User: The target is a Fido domain-containing protein.

Target sequence: MKNEIQYISFDEVLIVYQKTIEKSGGGFSGIRDKGGIESALNFIQNDLYYPDFIAKLSYLVFRFCSGHFFNDGNKRIALTLGVYFLHKNGHYWASVQFMQRMEAIVYHIAASHIGNDLLHRIIHCIVDCQDFEESLQIKIAHAMAKGELYDETE

Starting antibody Fv, with heavy (HC) and light (LC) chains each numbered sequentially: VH: QVQLQQSGPRLVRPSQTLSLTCAISGDSITKLYTTWSWIRQSPSRGLEWLGRTFYYYEWRNKYAVSVESRITVNPDTSRNQFTLQLNSVTPEDTALYYCARAPPDPGDGTLLDYWGQGTLVTVSS VL: QSALTQPASVSGSPGQSITISCTGTSSDIGGGYYVHWYQQHPDKAPKVLLYENSKRASGVSSRFSGSKSGNTASLTISGLQAEDQADYHCQSLTRSSEIVFGGGTKLTVL

Folding the sequences together gives this model.
């Protein structure tokens, strides 16, 4: 059954932001780039650039990890929005596993170790509820090996 | 470094097809979410985006409404290049033509971060 | 006619600040789409100056700043210098997914 994609609104982003970090002074105090958030939430809807759900979920995760939209919590917000986007669009099993499967990956997206091509492959597997095949696991490990020494000790 | 190198004839007769090539080095034409555009510039119209192609499981094109009946953008993966074909040209198609890349970050596929050197095409008898 | 409106020319003296406007509609700039700015010196291809409304490209002086409000984006150049003399182009995306440019602004440094 092919349904219209249910998109995340700006108000829903604000709810996720508030739940992710403690409120410390008022409404938008931790938002660094409101225009960037608005732009991302509009552009994700453009089927000519992001033709399917996998492309759109990949875009969502990438932009919120690396766009510096918030002063703090960008990676956690990206994970939570990814879960919500999956759930909102009927990918319930993938949504349950998303946080765990993506937790380490978002740090390397933000560090520019994982680019859009590799992220697309990762997201495709997650949406389809598939394990990462060996060739993909090797590419992920090589990308993460570029991480800082602190990441290697964890 | 990404470089875009243009080639093609600089003089085209009215009613003929304008054909330009943009060769890409330092990047792949099939890089996901990266678009490859043609733009032209003239004193009367300024910068005018003509169209783009990009690869997502298949080639996907978008053209400006003003030229969509006459334009084709053709990718060539084996040569890592893309071509502009503009049919049935008139003297009003005389312009400086550019190719350009737009990556998914920064700019969400809309920032033209690398441009070719430009090719002045004159349409005249 | 260009989809985005810019003044045809702007002038200023060294050390002054100037602002170049770029006005669109609710179907482009006002629809939440990014505005990018390009600088073009004579006989050269445009190059990225500002992107995503206000972010500076690598190597661009902090004298260049950008903003967007409603249907209008603005490029401000403070401490004007002779090398700033160039054409400046704004760009956005339309709701129909076309890239559109402003008509361009010629900046003259007196």
């Amino acid at each position: 059954m092919k349904n219209e994609i249910q998109y995340i609104s700006f108000d829903e982003v604000l709810i996720v932001y508030q739940k992710t970090i403690e409120k410390s002074g008022g409404g938008f105090s931790g938002i660094r780039d409101k225009g960037g958030i608005e732009s991302a939430l509009n552009f994700i809807q453009n089927d000519l650039y992001y033709p399917d759900f996998i492309a759109k979920l990949s875009y969502l995760v990438f932009r919120f990890c690396s766009g510096h939209f918030f002063n703090d919590g960008n990676k956690r917000i990206a994970l939570t929005l990814g879960v919500y986007f999956l759930h909102k669009n009927g990918h319930y099993w993938a949504s349950v596993q998303f946080m765990q499967r993506m937790e380490a990956i978002v740090y390397h997206i933000a560090a520019s170790h994982i680019g859009n091509d590799l992220l697309h492959r990762i997201i495709h597997c997650i949406v389809d509820c598939q394990d990462f095949e060996e060739s993909l696991q090797i590419k992920i490990a090589h990308a993460m090996a570029k991480g800082e020494l602190y990441d290697e000790t964890e | 470094q990404v470089q875009l190198q243009q080639s093609g004839p600089r003089l085209v007769r009215p009613s003929q097809t304008l054909s330009l090539t943009c060769a890409i080095s330092g990047d792949s034409i099939t890089k996901l979410y990266t678009t490859w555009s043609w733009i032209r510039q003239s004193p009367s119209r300024g910068l005018e985006w003509l169209g783009r192609t990009f690869y997502y499981y298949e080639w996907r094109n978008k053209y400006a409404v003003s030229v969509e009946s006459r334009i084709t953008v053709n990718p060539d993966t084996s040569r890592n290049q893309f071509t502009l074909q503009l049919n049935s040209v008139t003297p009003e198609d005389t312009a400086l033509y550019y190719c350009a890349r737009a990556p998914p970050d920064p700019g969400d596929g809309t920032l033209l971060d690398y441009w070719g050197q430009g090719t002045l095409v004159t349409v005249s008898s | 006619q260009s989809a985005l409106t810019q003044p045809a020319s702007v002038s200023g003296s060294p050390g002054q600040s100037i602002t170049i406007s770029c006005t669109g509609t609710s179907s482009d700039i006002g629809g939440g789409y990014y505005v990018h700015w390009y600088q073009q010196h004579p006989d050269k291809a445009p190059k990225v100056l500002l992107y995503e409304n206000s972010k500076r490209a690598s190597g661009v002086s902090s004298r260049f700043s950008g903003s967007k409000s409603g249907n209008t984006a603005s490029l401000t150049i403070s401490g004007l210098q002779a090398e700033d003399q160039a054409d400046y182009h704004c760009q956005s995306l339309t709701r129909s997914s076309e890239i559109v440019f402003g008509g361009g602004t010629k900046l003259t440094v007196l």

Expert: All structures and binding effects here are computed rather than measured.

User: What happens with HC L32→F and HC T35→F?

Expert: Predicted binding is improved, and this design becomes the incumbent. In CDR-H1, HC F32 still lies against target D117 and H120 but loses a backbone hydrogen bond to D117, while HC F35 keeps the contact with target Y49. The rings may fill the interface better, though neither can be credited separately.

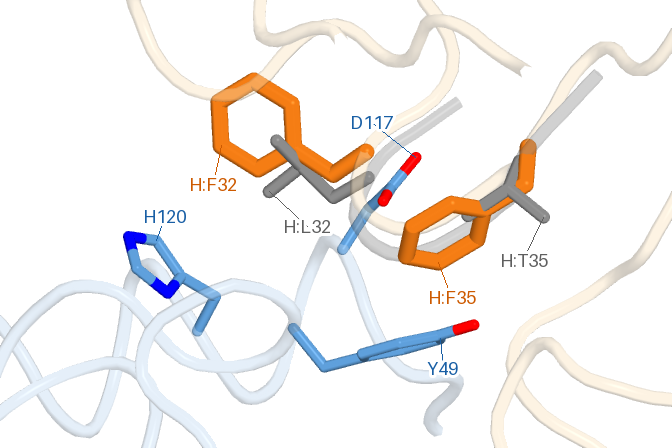
HC L32→F and HC T35→F beside target Y49, D117 and H120, with old side chains gray, new ones orange and target residues blue. Each close-up shows one of several predicted models, with close polar atoms joined by dashes; the text goes by what most predictions agree on, which may be fewer bonds.

User: And HC F54→V with HC D108→K?

Expert: This pair is computed to be strongly unfavorable. HC F54 only grazes the target, but HC D108 in CDR-H3 hydrogen-bonds to target Y59 and forms a salt bridge with R63. The variant has no reliable bound structure. Placing lysine beside arginine is a plausible cause, though the valine may contribute.

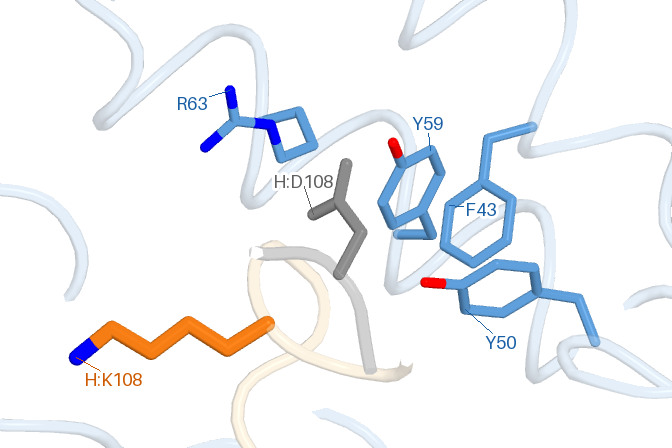
HC D108→K near target F43, Y50, Y59 and R63.

User: What does LC G31→Y do?

Expert: It is computed to be favorable and is carried forward. This CDR-L1 position keeps its backbone hydrogen bond to target N42 and now also rests against that residue. The added surface probably explains the gain.

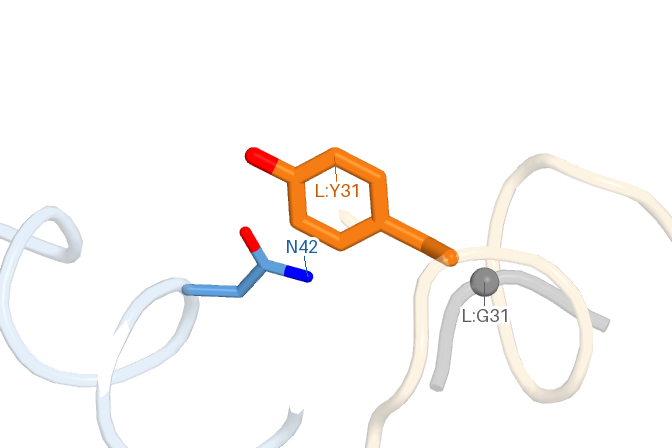
LC G31→Y beside target N42.

User: How about HC Y33→F with LC S97→K?

Expert: Predicted binding is greatly reduced, so the incumbent stays. In CDR-H1, HC F33 keeps contact with target Y50 and adds A55 and H120. In CDR-L3, LC K97 touches target N46 and L48 but lacks serine's hydrogen bond to N46. That loss may matter, but this trial cannot separate the replacements.

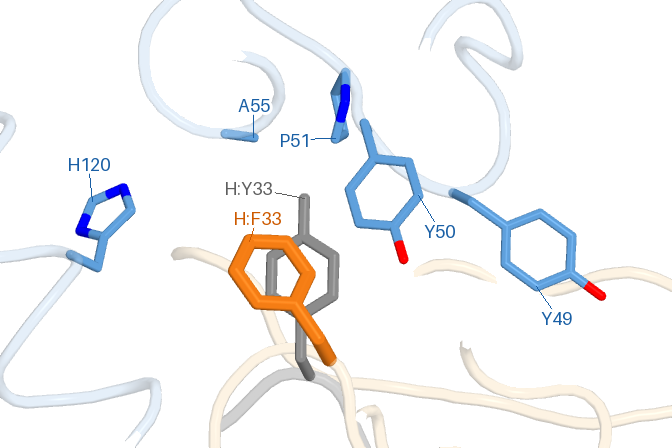
HC Y33→F among target Y50, A55 and H120.

User: What follows from HC G109→F and LC S97→L?

Expert: Together they are computed to be highly unfavorable. HC F109 in CDR-H3 meets target Y49 and Y50, where glycine made little contact. LC L97 also reaches target Y49 but cannot hydrogen-bond to N46, and HC D105 loses its salt bridge to target R63. Extra hydrophobic contact apparently fails to offset the disruption.

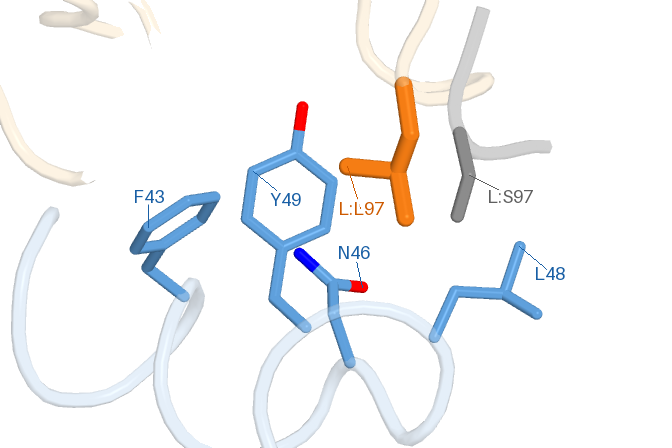
LC S97→L near target F43, N46, L48 and Y49.

User: What about HC Y33→F alone?

Expert: Predicted binding is essentially unchanged, and the incumbent keeps tyrosine. The ring again adds target A55 and H120 to its Y50 contact, without evident benefit. This points to LC S97→K as the likely problem in the earlier pair.

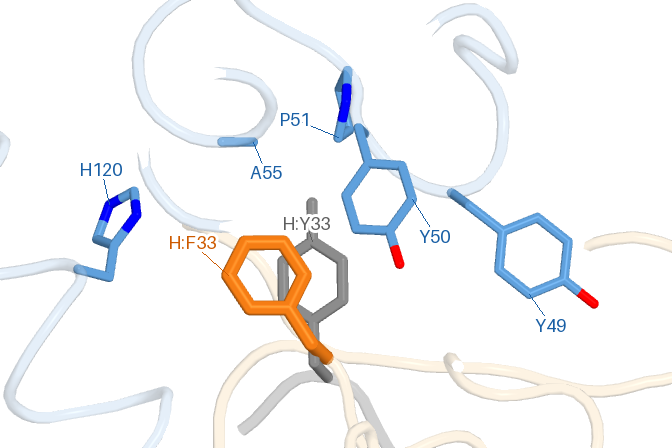
HC Y33→F beside target Y50, A55 and H120.

User: And HC Y33→F with LC Y34→G?

Expert: The combination is computed to be roughly neutral and is not kept. HC F33 behaves as before, while glycine in CDR-L1 gives up the contact with target S39. Elsewhere, HC D105 loses its salt bridge to target R63, LC K55 gains one to target D33, and LC Y33 gains a hydrogen bond to target N46. These shifts may balance out.

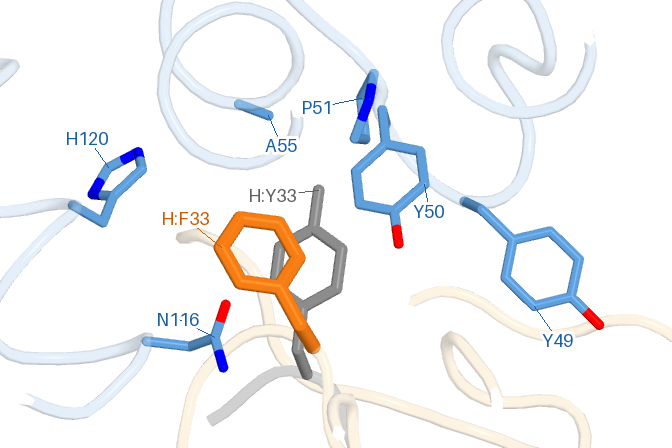
HC Y33→F near target Y50, A55, N116 and H120.

User: How do HC F32→S and HC F54→L fare?

Expert: Predicted binding is sharply reduced. HC S32 hydrogen-bonds to target D117 but loses the ring's packing against N116 and H120, suggesting that bulk matters more here than polar bonds. HC L54 in CDR-H2 remains marginal to the interface, yet could share responsibility.

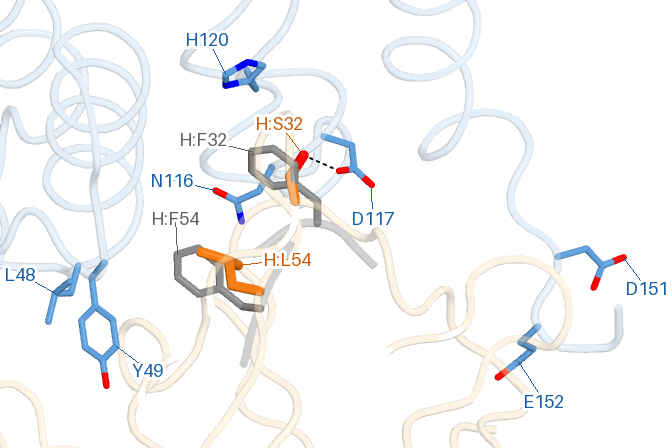
HC F32→S and HC F54→L with target L48, Y49, N116, D117 and H120.

User: What about HC Y56→V with LC Y33→T?

Expert: They are computed to be very unfavorable. HC Y56 in CDR-H2 lies against target P51, D52, A55 and H120, hydrogen-bonding to D52 and H120. LC Y33 in CDR-L1 covers target N42 and F43. Shrinking both rings probably removes support at two patches, but the new complex is too uncertain to describe.

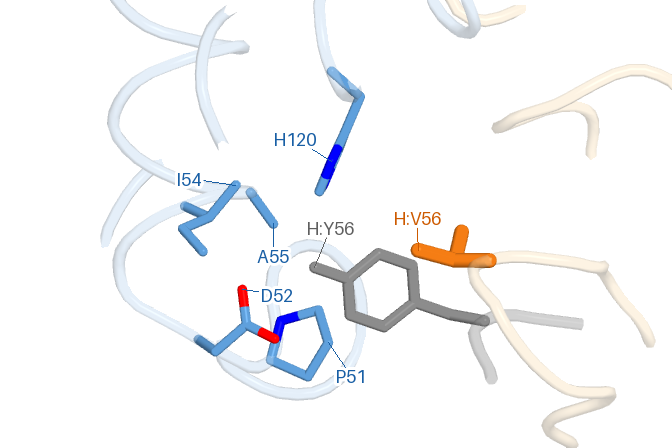
HC Y56→V among target P51, D52, A55 and H120.

User: What is the effect of LC Y31→F?

Expert: Predicted binding is about the same, so tyrosine stays. Phenylalanine preserves both the packing and the backbone hydrogen bond with target N42, suggesting that the hydroxyl is dispensable.

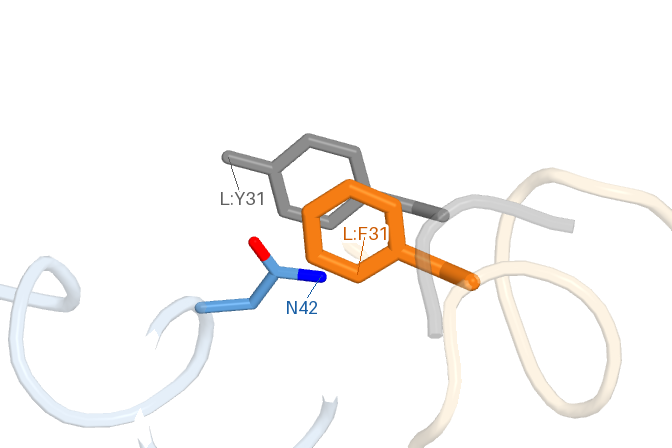
LC Y31→F next to target N42.

User: And LC Y34→L?

Expert: Predicted binding is improved, and leucine joins the incumbent. Like tyrosine, it touches target S39, while HC T110 loses contact with target F43 and Y49. The contacts do not explain the gain. Since glycine was tolerated in a paired trial, the aromatic ring seems unnecessary, and a medium-sized side chain may simply fit better.

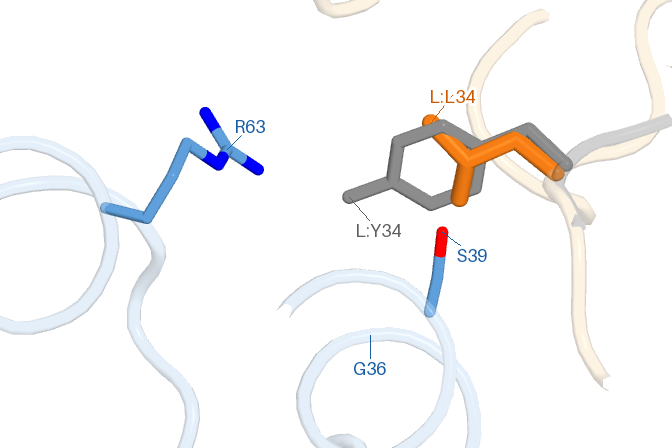
LC Y34→L near target G36, S39 and R63.

User: What does LC E52→Q do?

Expert: It leaves predicted binding nearly unchanged and is not adopted. This CDR-L2 position loses its salt bridge to target R63, while HC T110 regains contact with target F43. Either the bridge contributes little or its loss is compensated.

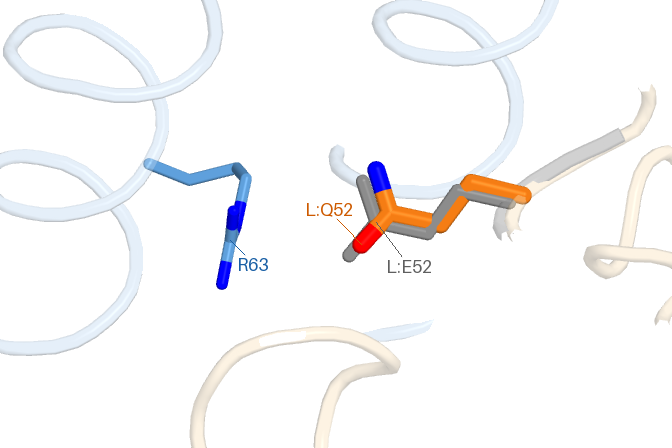
LC E52→Q beside target R63.

User: How does HC Y56→V fare alone?

Expert: It is computed to be strongly unfavorable. Valine reaches only target P51, losing the packing against D52, A55 and H120 and both hydrogen bonds. Neighboring HC Y57 also loses its hydrogen bond to target H124. Tyrosine's combination of reach and polarity appears important here.

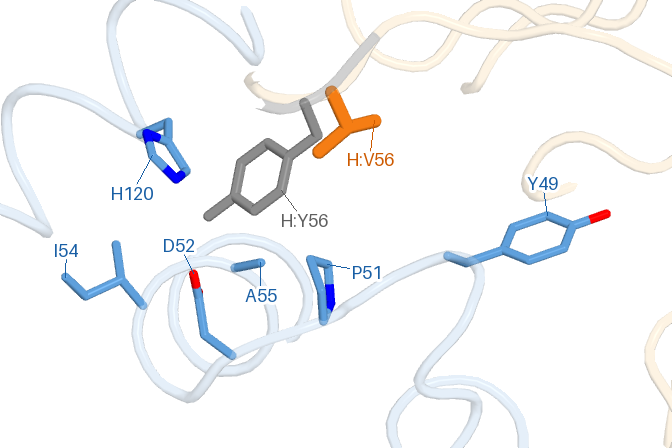
HC Y56→V with target P51, D52, A55 and H120.

User: And HC Y56→R with LC G32→Y?

Expert: Predicted binding is greatly reduced, and no dependable bound arrangement emerges. Arginine is long but probably cannot reproduce tyrosine's fit. LC G32 in CDR-L1 skims target G35, E38, S39 and N42, so a ring there might crowd that helix. Either replacement could be responsible.

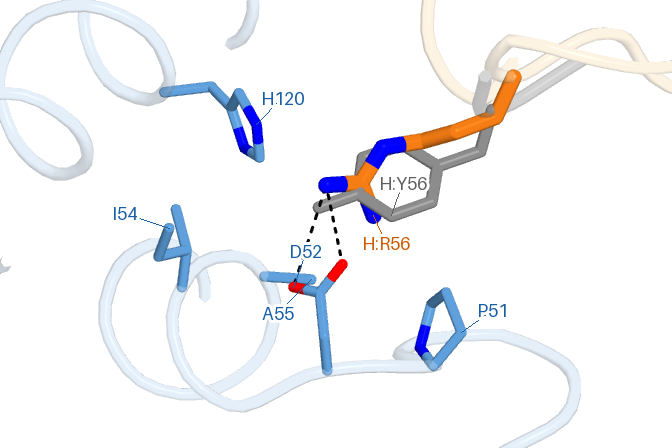
HC Y56→R among target P51, D52, A55 and H120.

User: What about HC Y33→F with HC F54→L?

Expert: This pair is computed to be unfavorable. In the incumbent, HC Y33 now hydrogen-bonds to the backbone of target Y49. Phenylalanine loses that bond while reaching target A55 and H120, and HC F32 stops packing against target N116 and D117. HC L54 only brushes target L48. Because HC Y33→F was neutral earlier, leucine is suspect, but the changed background leaves this uncertain.

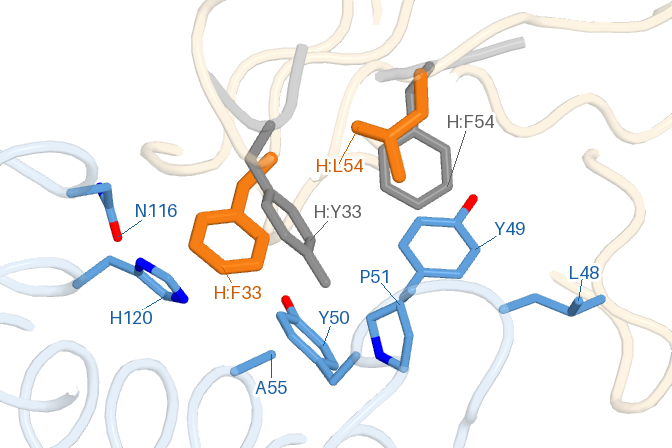
HC Y33→F and HC F54→L near target L48, Y49, Y50, A55 and H120.

User: Which design comes out best?

Expert: The incumbent carrying HC L32→F, HC T35→F, LC G31→Y and LC Y34→L. Its predicted binding is greatly improved over the start, and its interface is modelled with confidence.

Final sequence: VH: QVQLQQSGPRLVRPSQTLSLTCAISGDSITKFYTFWSWIRQSPSRGLEWLGRTFYYYEWRNKYAVSVESRITVNPDTSRNQFTLQLNSVTPEDTALYYCARAPPDPGDGTLLDYWGQGTLVTVSS VL: QSALTQPASVSGSPGQSITISCTGTSSDIGYGYLVHWYQQHPDKAPKVLLYENSKRASGVSSRFSGSKSGNTASLTISGLQAEDQADYHCQSLTRSSEIVFGGGTKLTVL

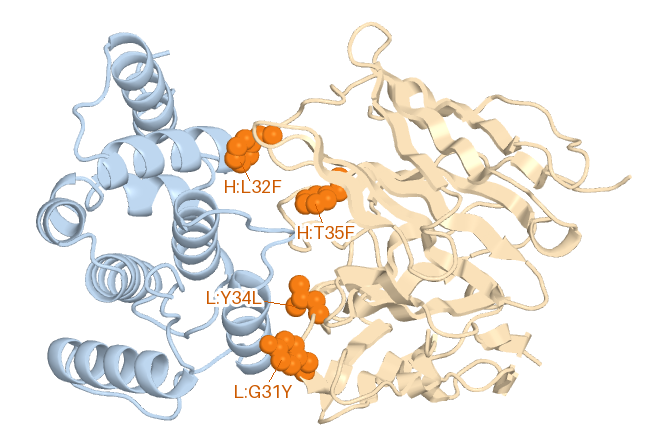
The final complex, with the target pale blue, the binder pale orange and side chains that differ from the start as orange spheres.

User: What does this target want from a binder?

Expert: The predictions favor aromatic packing supported by specific polar bonds. The clearest case is tyrosine at HC 56, spanning target P51, D52, A55 and H120. They also favor phenylalanines at HC 32 and 35 as a pair, against target H120 and Y49 respectively, an aromatic ring at LC 31 against target N42, and leucine at LC 34 beside target S39.

Paired trials suggest keeping acidic HC D108 by target R63, small polar LC S97 by target N46, and HC F54 despite its sparse contacts. The predictions argue against shrinking HC 56 and, less directly, against positive charge at HC 108 or long side chains at LC 97. Extra contacts alone do not ensure better predicted binding.